Minibinder design against a WhiB family transcriptional regulator from Scardovia wiggsiae

Target sequence: MTSFRKTSAVRGKGSSVMAWQEAARCRGLSARRADELFFAERPTRSGTAQAVLFCHQCPVRCECAALGLAYSFEQGIFGGLPFYARKALRVLFYERVEVDHRAFERAAVRDRFVAFRDFIDKDPEVLVEAVVKGREDAHAAQRRRQATQPVQRVSRVPVGESVPMGAQGILF

Starting binder, 68 residues: MIIRFKNLEERRRFFEKLKRQAEKAGLSVSIDFEDDGSAVVRLSDGDELFFRLRKSRGNSGVFFLRIE

This is the structural model for those sequences.
């Protein structure tokens, strides 16, 4: 059954697309355990290590990550991924899946969910890749801010001229 | 799917941002807060997001998200 709707007899409208949530490993956690596992007070190495390990064993980790992307949540951990890693996962998606960025970002949330889920399902290792890339991207962004602040202020303007890209680190 | 807010201001900002993002996608958003701090977000495309609050320390809480 590839339909997301009503052919799942006893289901309600649209709930078949989200029925995977019943299999989520975190569904049975108490608030205390969820707090300890996902939001530890002392997160060395990011504080995501416990959540990553826990969610790696979740049978629906791919769907969960896709949900976090589709709704663009900026808090929470989805599929083991905190927000910085989900930003990287989105970049990986746009690098590897041929879609019009603007049109895709305006698509219905459920359509984005399916596209993200299918992308992750083809290679679930991309979830780990997203964590690694996310950390690398954050480090690179920090280096660019440092390189363009005090010393850079003058050297790019007088010589250069990659005017549009001269502010790449500060360009939106 | 689990979300935690440190305080009420962070929770307020989360739902405000969720509403703005949905509106940018052309959806109308209705948010109902329950007495216990749980929330139901209803989108005009029919989606309902249930943020069930479970006990927390002090002013923080952990929300268990379910989407229908």
């Amino acid at each position: 059954m590839t339909s997301f709707r009503k052919t799942s007899a006893v289901r309600g409208k649209g709930s078949s697309v989200m029925a995977w949530q019943e299999a989520a490993r975190c569904r049975g956690l108490s608030a205390r355990r969820a707090d300890e596992l996902f939001f530890a007070e002392r997160p060395t190495r990011s504080g995501t290590a416990q959540a990553v390990l826990f969610c790696h064993q979740c049978p629906v980790r791919c769907e969960c990550a896709a949900l976090g992307l589709a709704y663009s949540f900026e808090q929470g951990i989805f599929g083991g991924l905190p927000f910085y890693a989900r930003k990287a996962l989105r970049v990986l998606f746009y690098e590897r899946v041929e879609v019009d960025h603007r049109a895709f970002e305006r698509a219905a949330v459920r359509d984005r969910f399916v596209a993200f889920r299918d992308f992750i399902d083809k290679d679930p290792e991309v979830l780990v890749e997203a964590v690694v890339k996310g950390r690398e991207d954050a480090h690179a962004a920090q280096r660019r801010r440092q390189a363009t602040q005090p010393v850079q202020r003058v050297s790019r303007v007088p010589v250069g001229e990659s005017v549009p890209m001269g502010a790449q680190g500060i360009l939106f | 799917m689990i979300i935690r807010f440190k305080n009420l201001e962070e929770r307020r900002r989360f739902f405000e941002k969720l509403k703005r993002q949905a509106e940018k996608a052309g959806l109308s958003v209705s948010i109902d807060f329950e007495d216990d701090g749980s929330a139901v977000v209803r989108l005009s495309d029919g989606d309902e997001l249930f943020f069930r609050l479970r006990k927390s320390r002090g002013n923080s809480g952990v929300f268990f998200l379910r989407i229908e």

The site combines helices and loops. On the target, C26, A34, F38 and F39 form one nonpolar patch, and M18, L67, Y71, F73 and F78 form another, with charged residues such as D35, E74 and R110 nearby. The starting binder meets them with its N-terminus, first helix and last strands. All structures and binding effects described here are computed predictions rather than measurements.

Candidate 1. Our model suggests that A25G greatly enhances recognition of the target. A25, in the binder's first helix, makes no steady contact, and G25 only grazes target A108. The pose shifts, however: binder L18 and Q21 now pack against target Y71, and binder K17 hydrogen-bonds to the backbone of target S72. Some contacts go, including the hydrogen bond from binder D47 to target Y71. Removing the methyl group may let the helix settle against the target. This becomes the current lead.

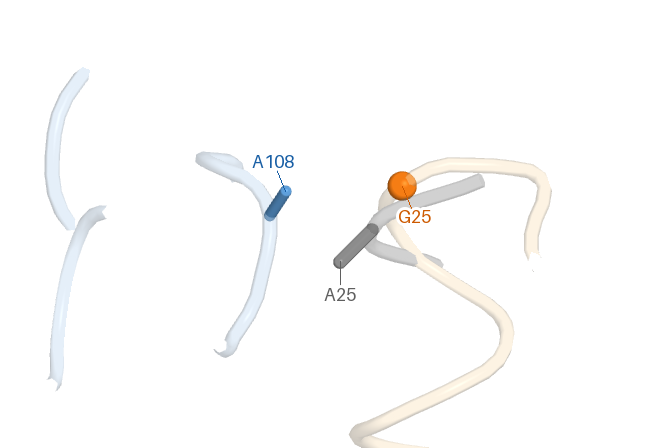
A25G near target A108, with the old binder laid onto the new pose; in the close-ups the old side chain is gray, the new one orange and target residues blue. These views use one predicted model apiece and draw its polar contacts as dashes; the discussion ignores those that don't recur across predictions.

Candidate 2. Carrying Q21E, the binder is predicted to interact more weakly than the current lead does. Binder Q21, in the first helix, packs on target Y71 and hydrogen-bonds to target R112. Glutamate keeps the packing and makes a salt bridge and a backbone hydrogen bond with R112, while binder D47 loses a hydrogen bond to target S16. The salt bridge may not repay the cost of partly burying a charge beside an aromatic ring. The substitution is dropped.

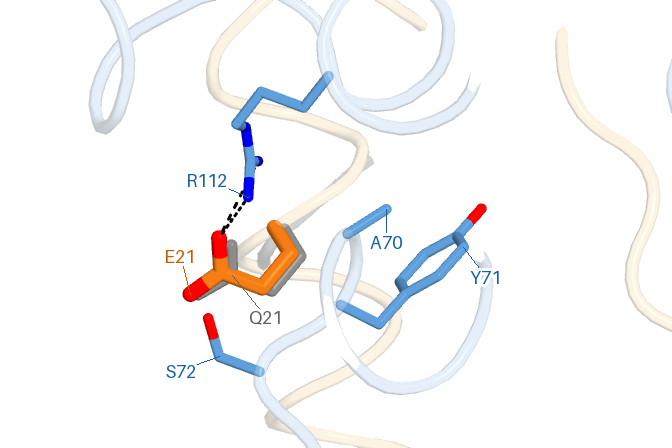
Q21E with target A70, Y71, S72 and R112.

Candidate 3. The model says I2Y weakens the interface. I2, in the binder's N-terminal loop, packs on target C26, A34, F38 and F39 and shares a backbone hydrogen bond with target I77. Tyrosine keeps the packing, reaches target L29 and hydrogen-bonds to the C26 backbone, but the I77 bond goes, as does one between the backbone of binder F50 and target Q21. The ring probably pushes the binder's main chain out of place. I2 stays.

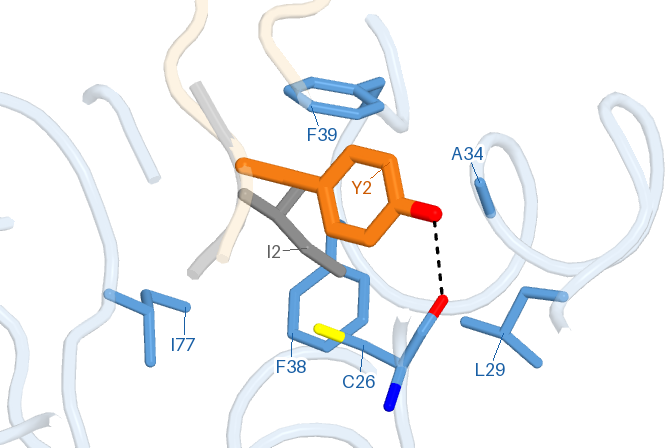
I2Y with target C26, L29, A34, F38, F39 and I77.

Candidate 4. The predicted affinity of the K55N variant comes out behind that of the current lead. K55, on the binder's fourth strand, just brushes target A31, and asparagine makes no steady contact. The pose shifts: binder F51 gains packing on target F73 and F78, but binder R4 trades its salt bridge with target D35 for a hydrogen bond to the target A40 backbone, and binder R66 leaves target R27. The faint contact at position 55 does not explain this rearrangement. The lead is unchanged.

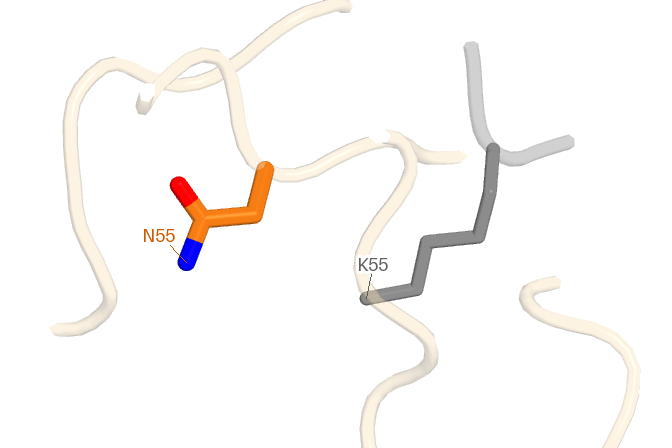
K55N, with the old binder laid onto the new pose and no target residue near enough to draw.

Candidate 5. Q21N, placed in the current lead, shifts predicted binding very unfavorably. Asparagine still packs on target Y71 and adds a hydrogen bond to its backbone, but loses glutamine's bond to target R112. Binder R66 also comes away from target R27. Being one carbon shorter, the amide probably cannot span both Y71 and R112 in this pose. It is not kept.

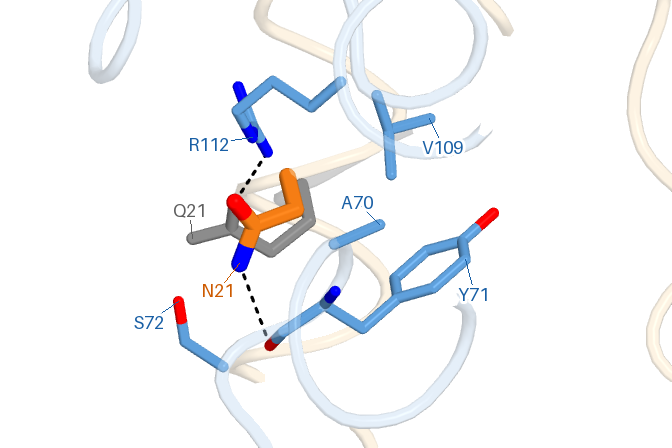
Q21N with target A70, Y71, S72, V109 and R112.

Candidate 6. From what the model says, V62H likely has little effect on binding. In the current lead, binder V62 sits in a loop without steady target contact, and histidine makes only a glancing approach to target D35. The position seems too peripheral for the added polarity to matter, and valine stays.

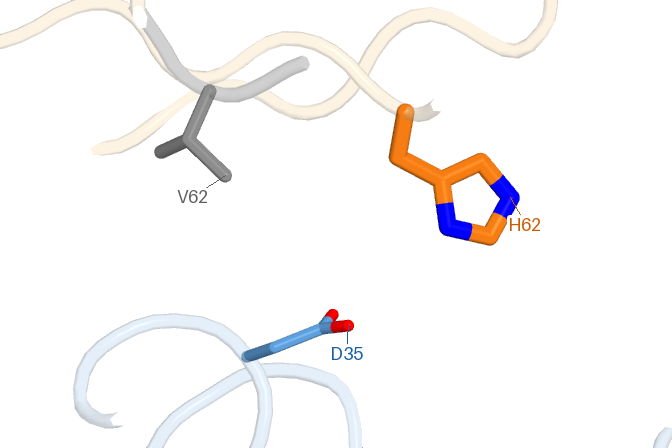
V62H near target D35, with the old binder laid onto the new pose.

Candidate 7. Our model suggests that E68Q leaves recognition of the target about the same. E68, the binder's last residue, lightly touches target E22 and R27, while glutamine packs on R27. With both an acid and a base nearby, the terminal side chain's charge may bring little net benefit. The lead keeps E68.

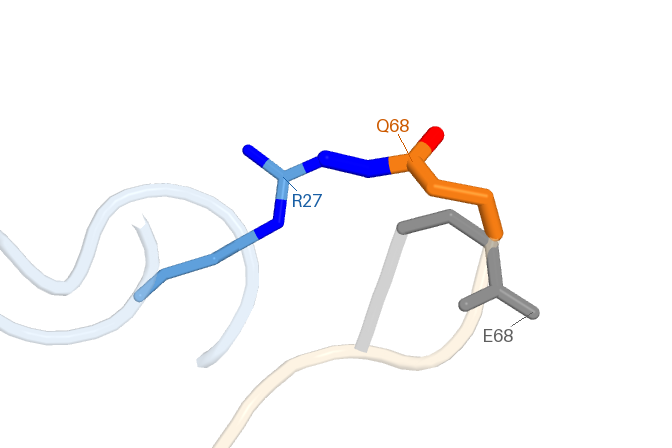
E68Q with target R27.

Candidate 8. Carrying F14V, the binder is predicted to interact far more weakly than the current lead does. F14, in the binder's first helix, packs against target F73. With valine the model cannot place the binder confidently, so new contacts cannot be read. Valine is nonpolar but probably too short to replace the ring, and it is less suited to a helix. F14 is retained.

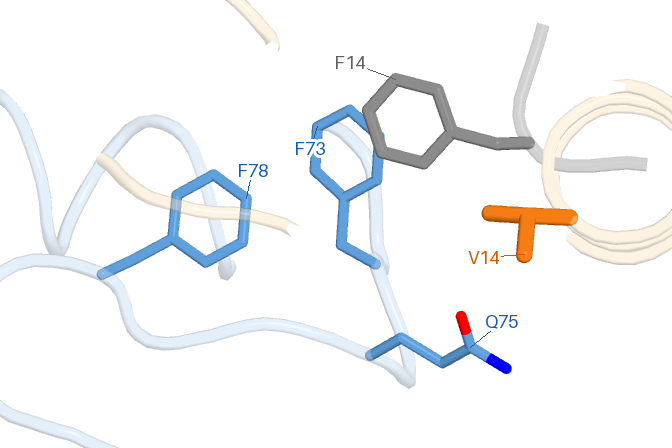
F14V with target F73, Q75 and F78.

Candidate 9. The model says F14D severely weakens the interface. Again no reliable pose emerges. Aspartate removes the ring that meets target F73 and puts a charge beside a nonpolar surface. Together with the valine result, this suggests that the position needs hydrophobic bulk. The lead is unchanged.

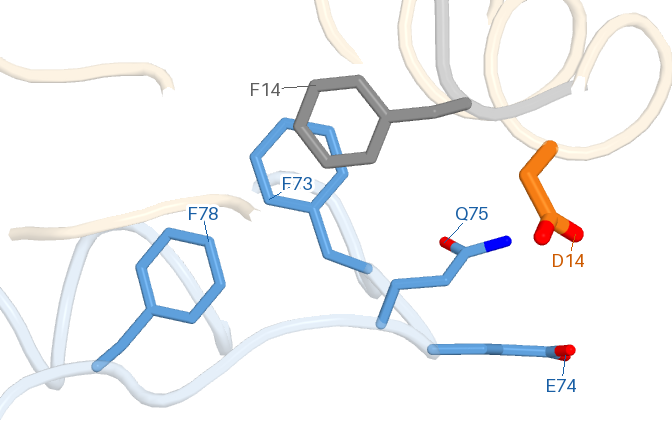
F14D, laid onto the earlier design's pose, with target F73, E74, Q75 and F78.

Candidate 10. The predicted affinity of the L49M variant falls far behind that of the current lead. L49, on the binder's fourth strand, packs among target M18, L67 and Y71. Methionine keeps M18 and Y71 but loses L67. Branched leucine likely fills this hollow better than a flexible, unbranched chain of similar size, and it stays.

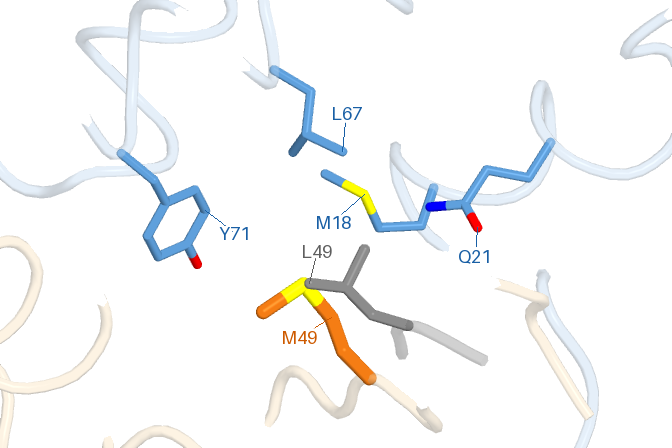
L49M with target M18, Q21, L67 and Y71.

Candidate 11. V62Y, placed in the current lead, leaves predicted binding about where it was. Neither valine nor tyrosine makes steady target contact from this binder loop, and binder D47 loses its hydrogen bond to target S16 at no evident cost. As with histidine, a larger side chain appears to be tolerated without helping. It is not carried forward.

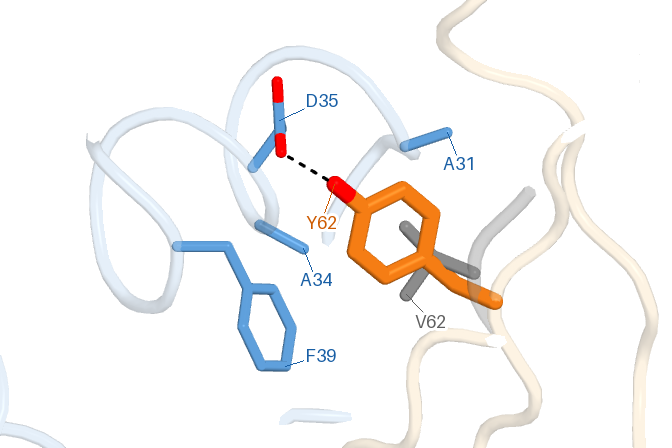
V62Y with target A31, A34, D35 and F39.

Candidate 12. From what the model says, A22R likely diminishes binding sharply. A22, in the binder's first helix, lies just within reach of target Y71 and V109. Arginine yields no trustworthy pose. There is probably no room for a long side chain here, and its charge may be repelled by nearby target R112. Alanine stays.

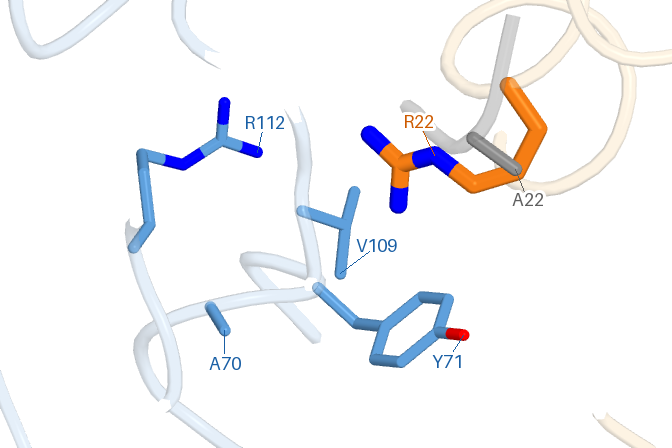
A22R with target A70, Y71, V109 and R112.

Candidate 13. Our model suggests that I2F strongly hinders recognition of the target. Like tyrosine, phenylalanine keeps isoleucine's packing partners and adds target L29, yet loses the backbone bond to target I77. The salt bridge to target D35 also passes from binder R4 to R54. Both rings seem to disturb the backbone pairing, and tyrosine's bond to target C26 may explain its smaller penalty. I2 is retained.

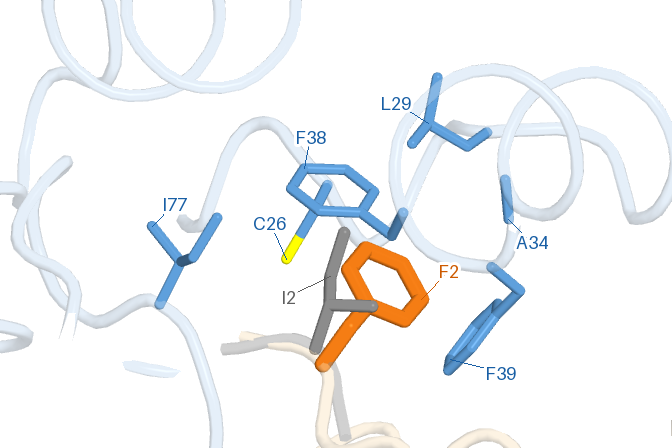
I2F with target C26, L29, A34, F38, F39 and I77.

Candidate 14. Carrying G46A, the binder is predicted to interact much more weakly than the current lead does. G46, on the binder's fourth strand, has no steady target contact, yet alanine leaves the pose uncertain. Contacts do not explain this. Glycine may permit a backbone shape that positions the neighboring binder D45 and D47. The substitution is dropped.

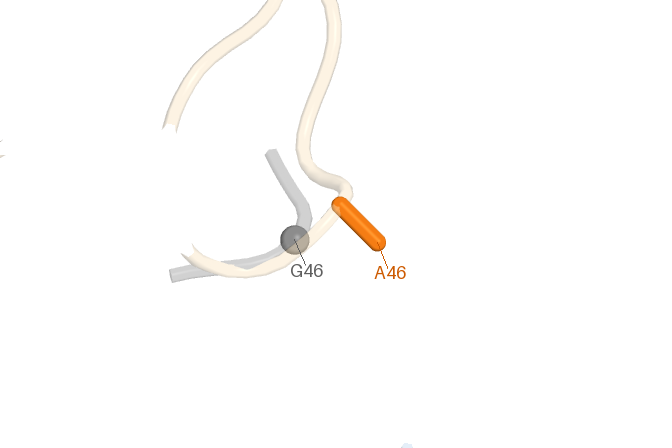
G46A, laid onto the earlier design's pose, with no target residue near enough to draw.

Candidate 15. The model says Q21M greatly weakens the interface. Methionine packs on target Y71 but cannot reproduce glutamine's hydrogen bond to target R112. The pose shifts, and although binder R54 gains a salt bridge with target D35, hydrogen bonds from binder K24 to target E105 and binder D47 to target S16 disappear. The three replacements suggest that this lead prefers a neutral polar group with glutamine's reach, so binder Q21 stays.

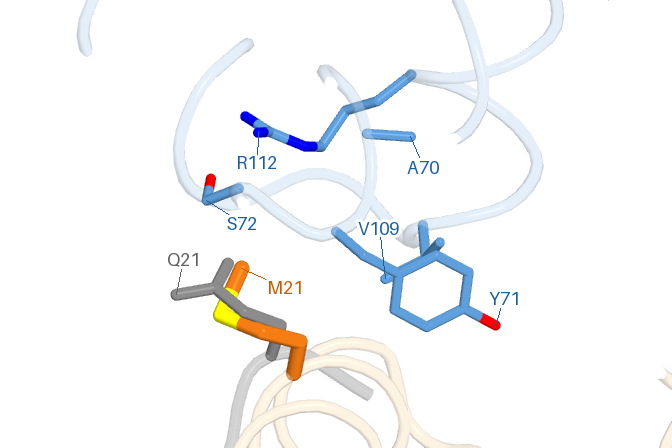
Q21M with target A70, Y71, S72, V109 and R112.

Candidate 16. The predicted affinity of the D45W variant comes out far behind that of the current lead. D45, in a binder loop, forms a salt bridge with target R110. Tryptophan gives no dependable pose. It removes the charge and adds considerable bulk, and either could be responsible. D45 is retained.

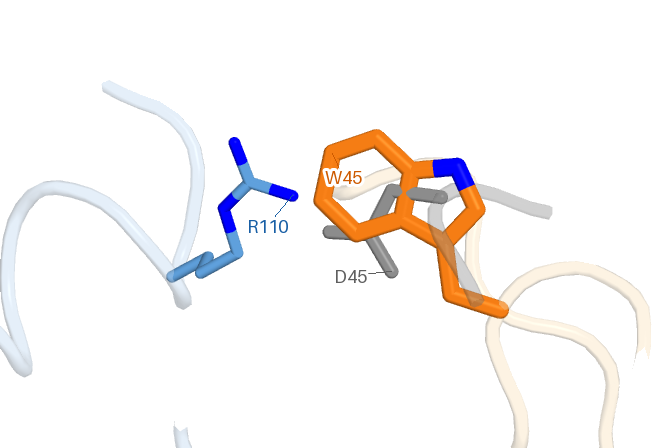
D45W with target R110.

Candidate 17. K17Y, placed in the current lead, shifts predicted binding favorably. K17, in the binder's first helix, hydrogen-bonds to the target S72 backbone and forms a salt bridge with target E74. Tyrosine gives up the salt bridge, keeps the hydrogen bond and packs on target S72 and F73, probably a better use of this aromatic surface. Binder K24 loses its bond to target E105 but also moves away from the like charge of target R112. The bond from binder Q21 to R112 goes too, so it is evidently dispensable in this setting. A25G+K17Y becomes the current lead.

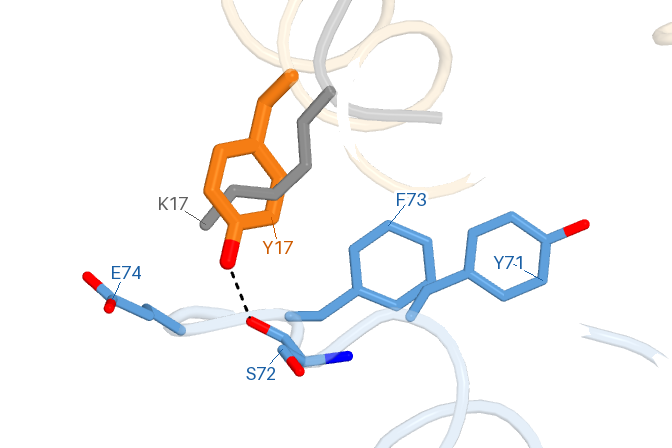
K17Y with target Y71, S72, F73 and E74.

Candidate 18. From what the model says, D45N likely diminishes binding. In the current lead, binder D45 holds target R110 through a salt bridge, packing and a backbone hydrogen bond. Asparagine loses these and only skims target R11 and V109. The pose shifts, bringing binder M1 onto target W20, Q21 and L67 but pulling binder Y17 off target S72 and F73. Since asparagine is nearly the size of aspartate, the charge itself seems to matter, which also fits the tryptophan result. D45 stays.

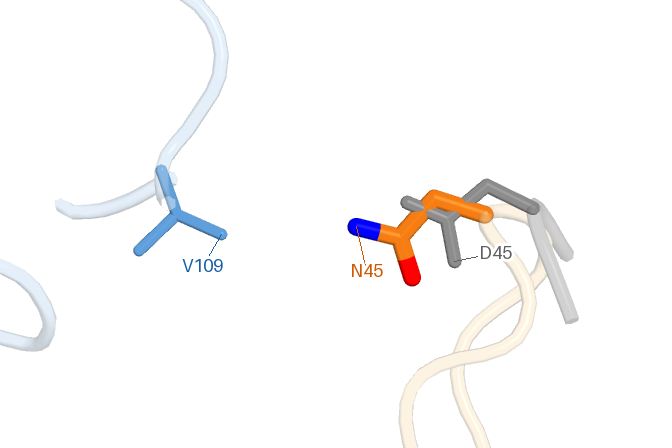
D45N near target V109, with the old binder laid onto the new pose.

The best design overall is A25G+K17Y, with a confidently modelled interface and far better predicted binding than the starting binder.

Final sequence: MIIRFKNLEERRRFFEYLKRQAEKGGLSVSIDFEDDGSAVVRLSDGDELFFRLRKSRGNSGVFFLRIE

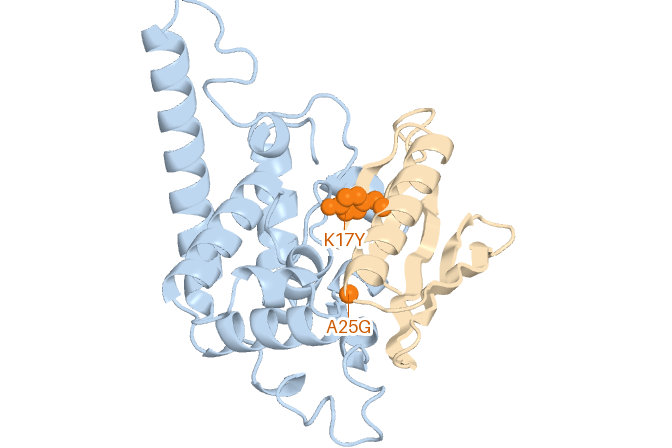
The final complex, with the target pale blue, the binder pale orange and the side chains that differ from the start as orange spheres.

The predictions favor a binder whose first helix lies closely against target Y71, S72 and F73. That means aromatic rings at binder positions 14 and 17, leucine at 18, glutamine at 21, and small residues at 22 and 25, here alanine and glycine. Branched aliphatic side chains suit two other spots: binder I2 against target C26, F38 and F39, with its backbone paired to target I77, and binder L49 against target M18, L67 and Y71. Target R110 is best met by an acid at binder position 45, followed by glycine at 46.

The predictions disfavor rings at binder position 2, small side chains at 14, methionine at 49, a long basic residue at 22 and loss of the charge at 45. Binder G46 and K55 are best kept despite having little or no direct contact, whereas positions 62 and 68 tolerate the changes tried. An extra contact or salt bridge does not by itself improve predicted binding, especially when it displaces the backbone or disturbs existing packing.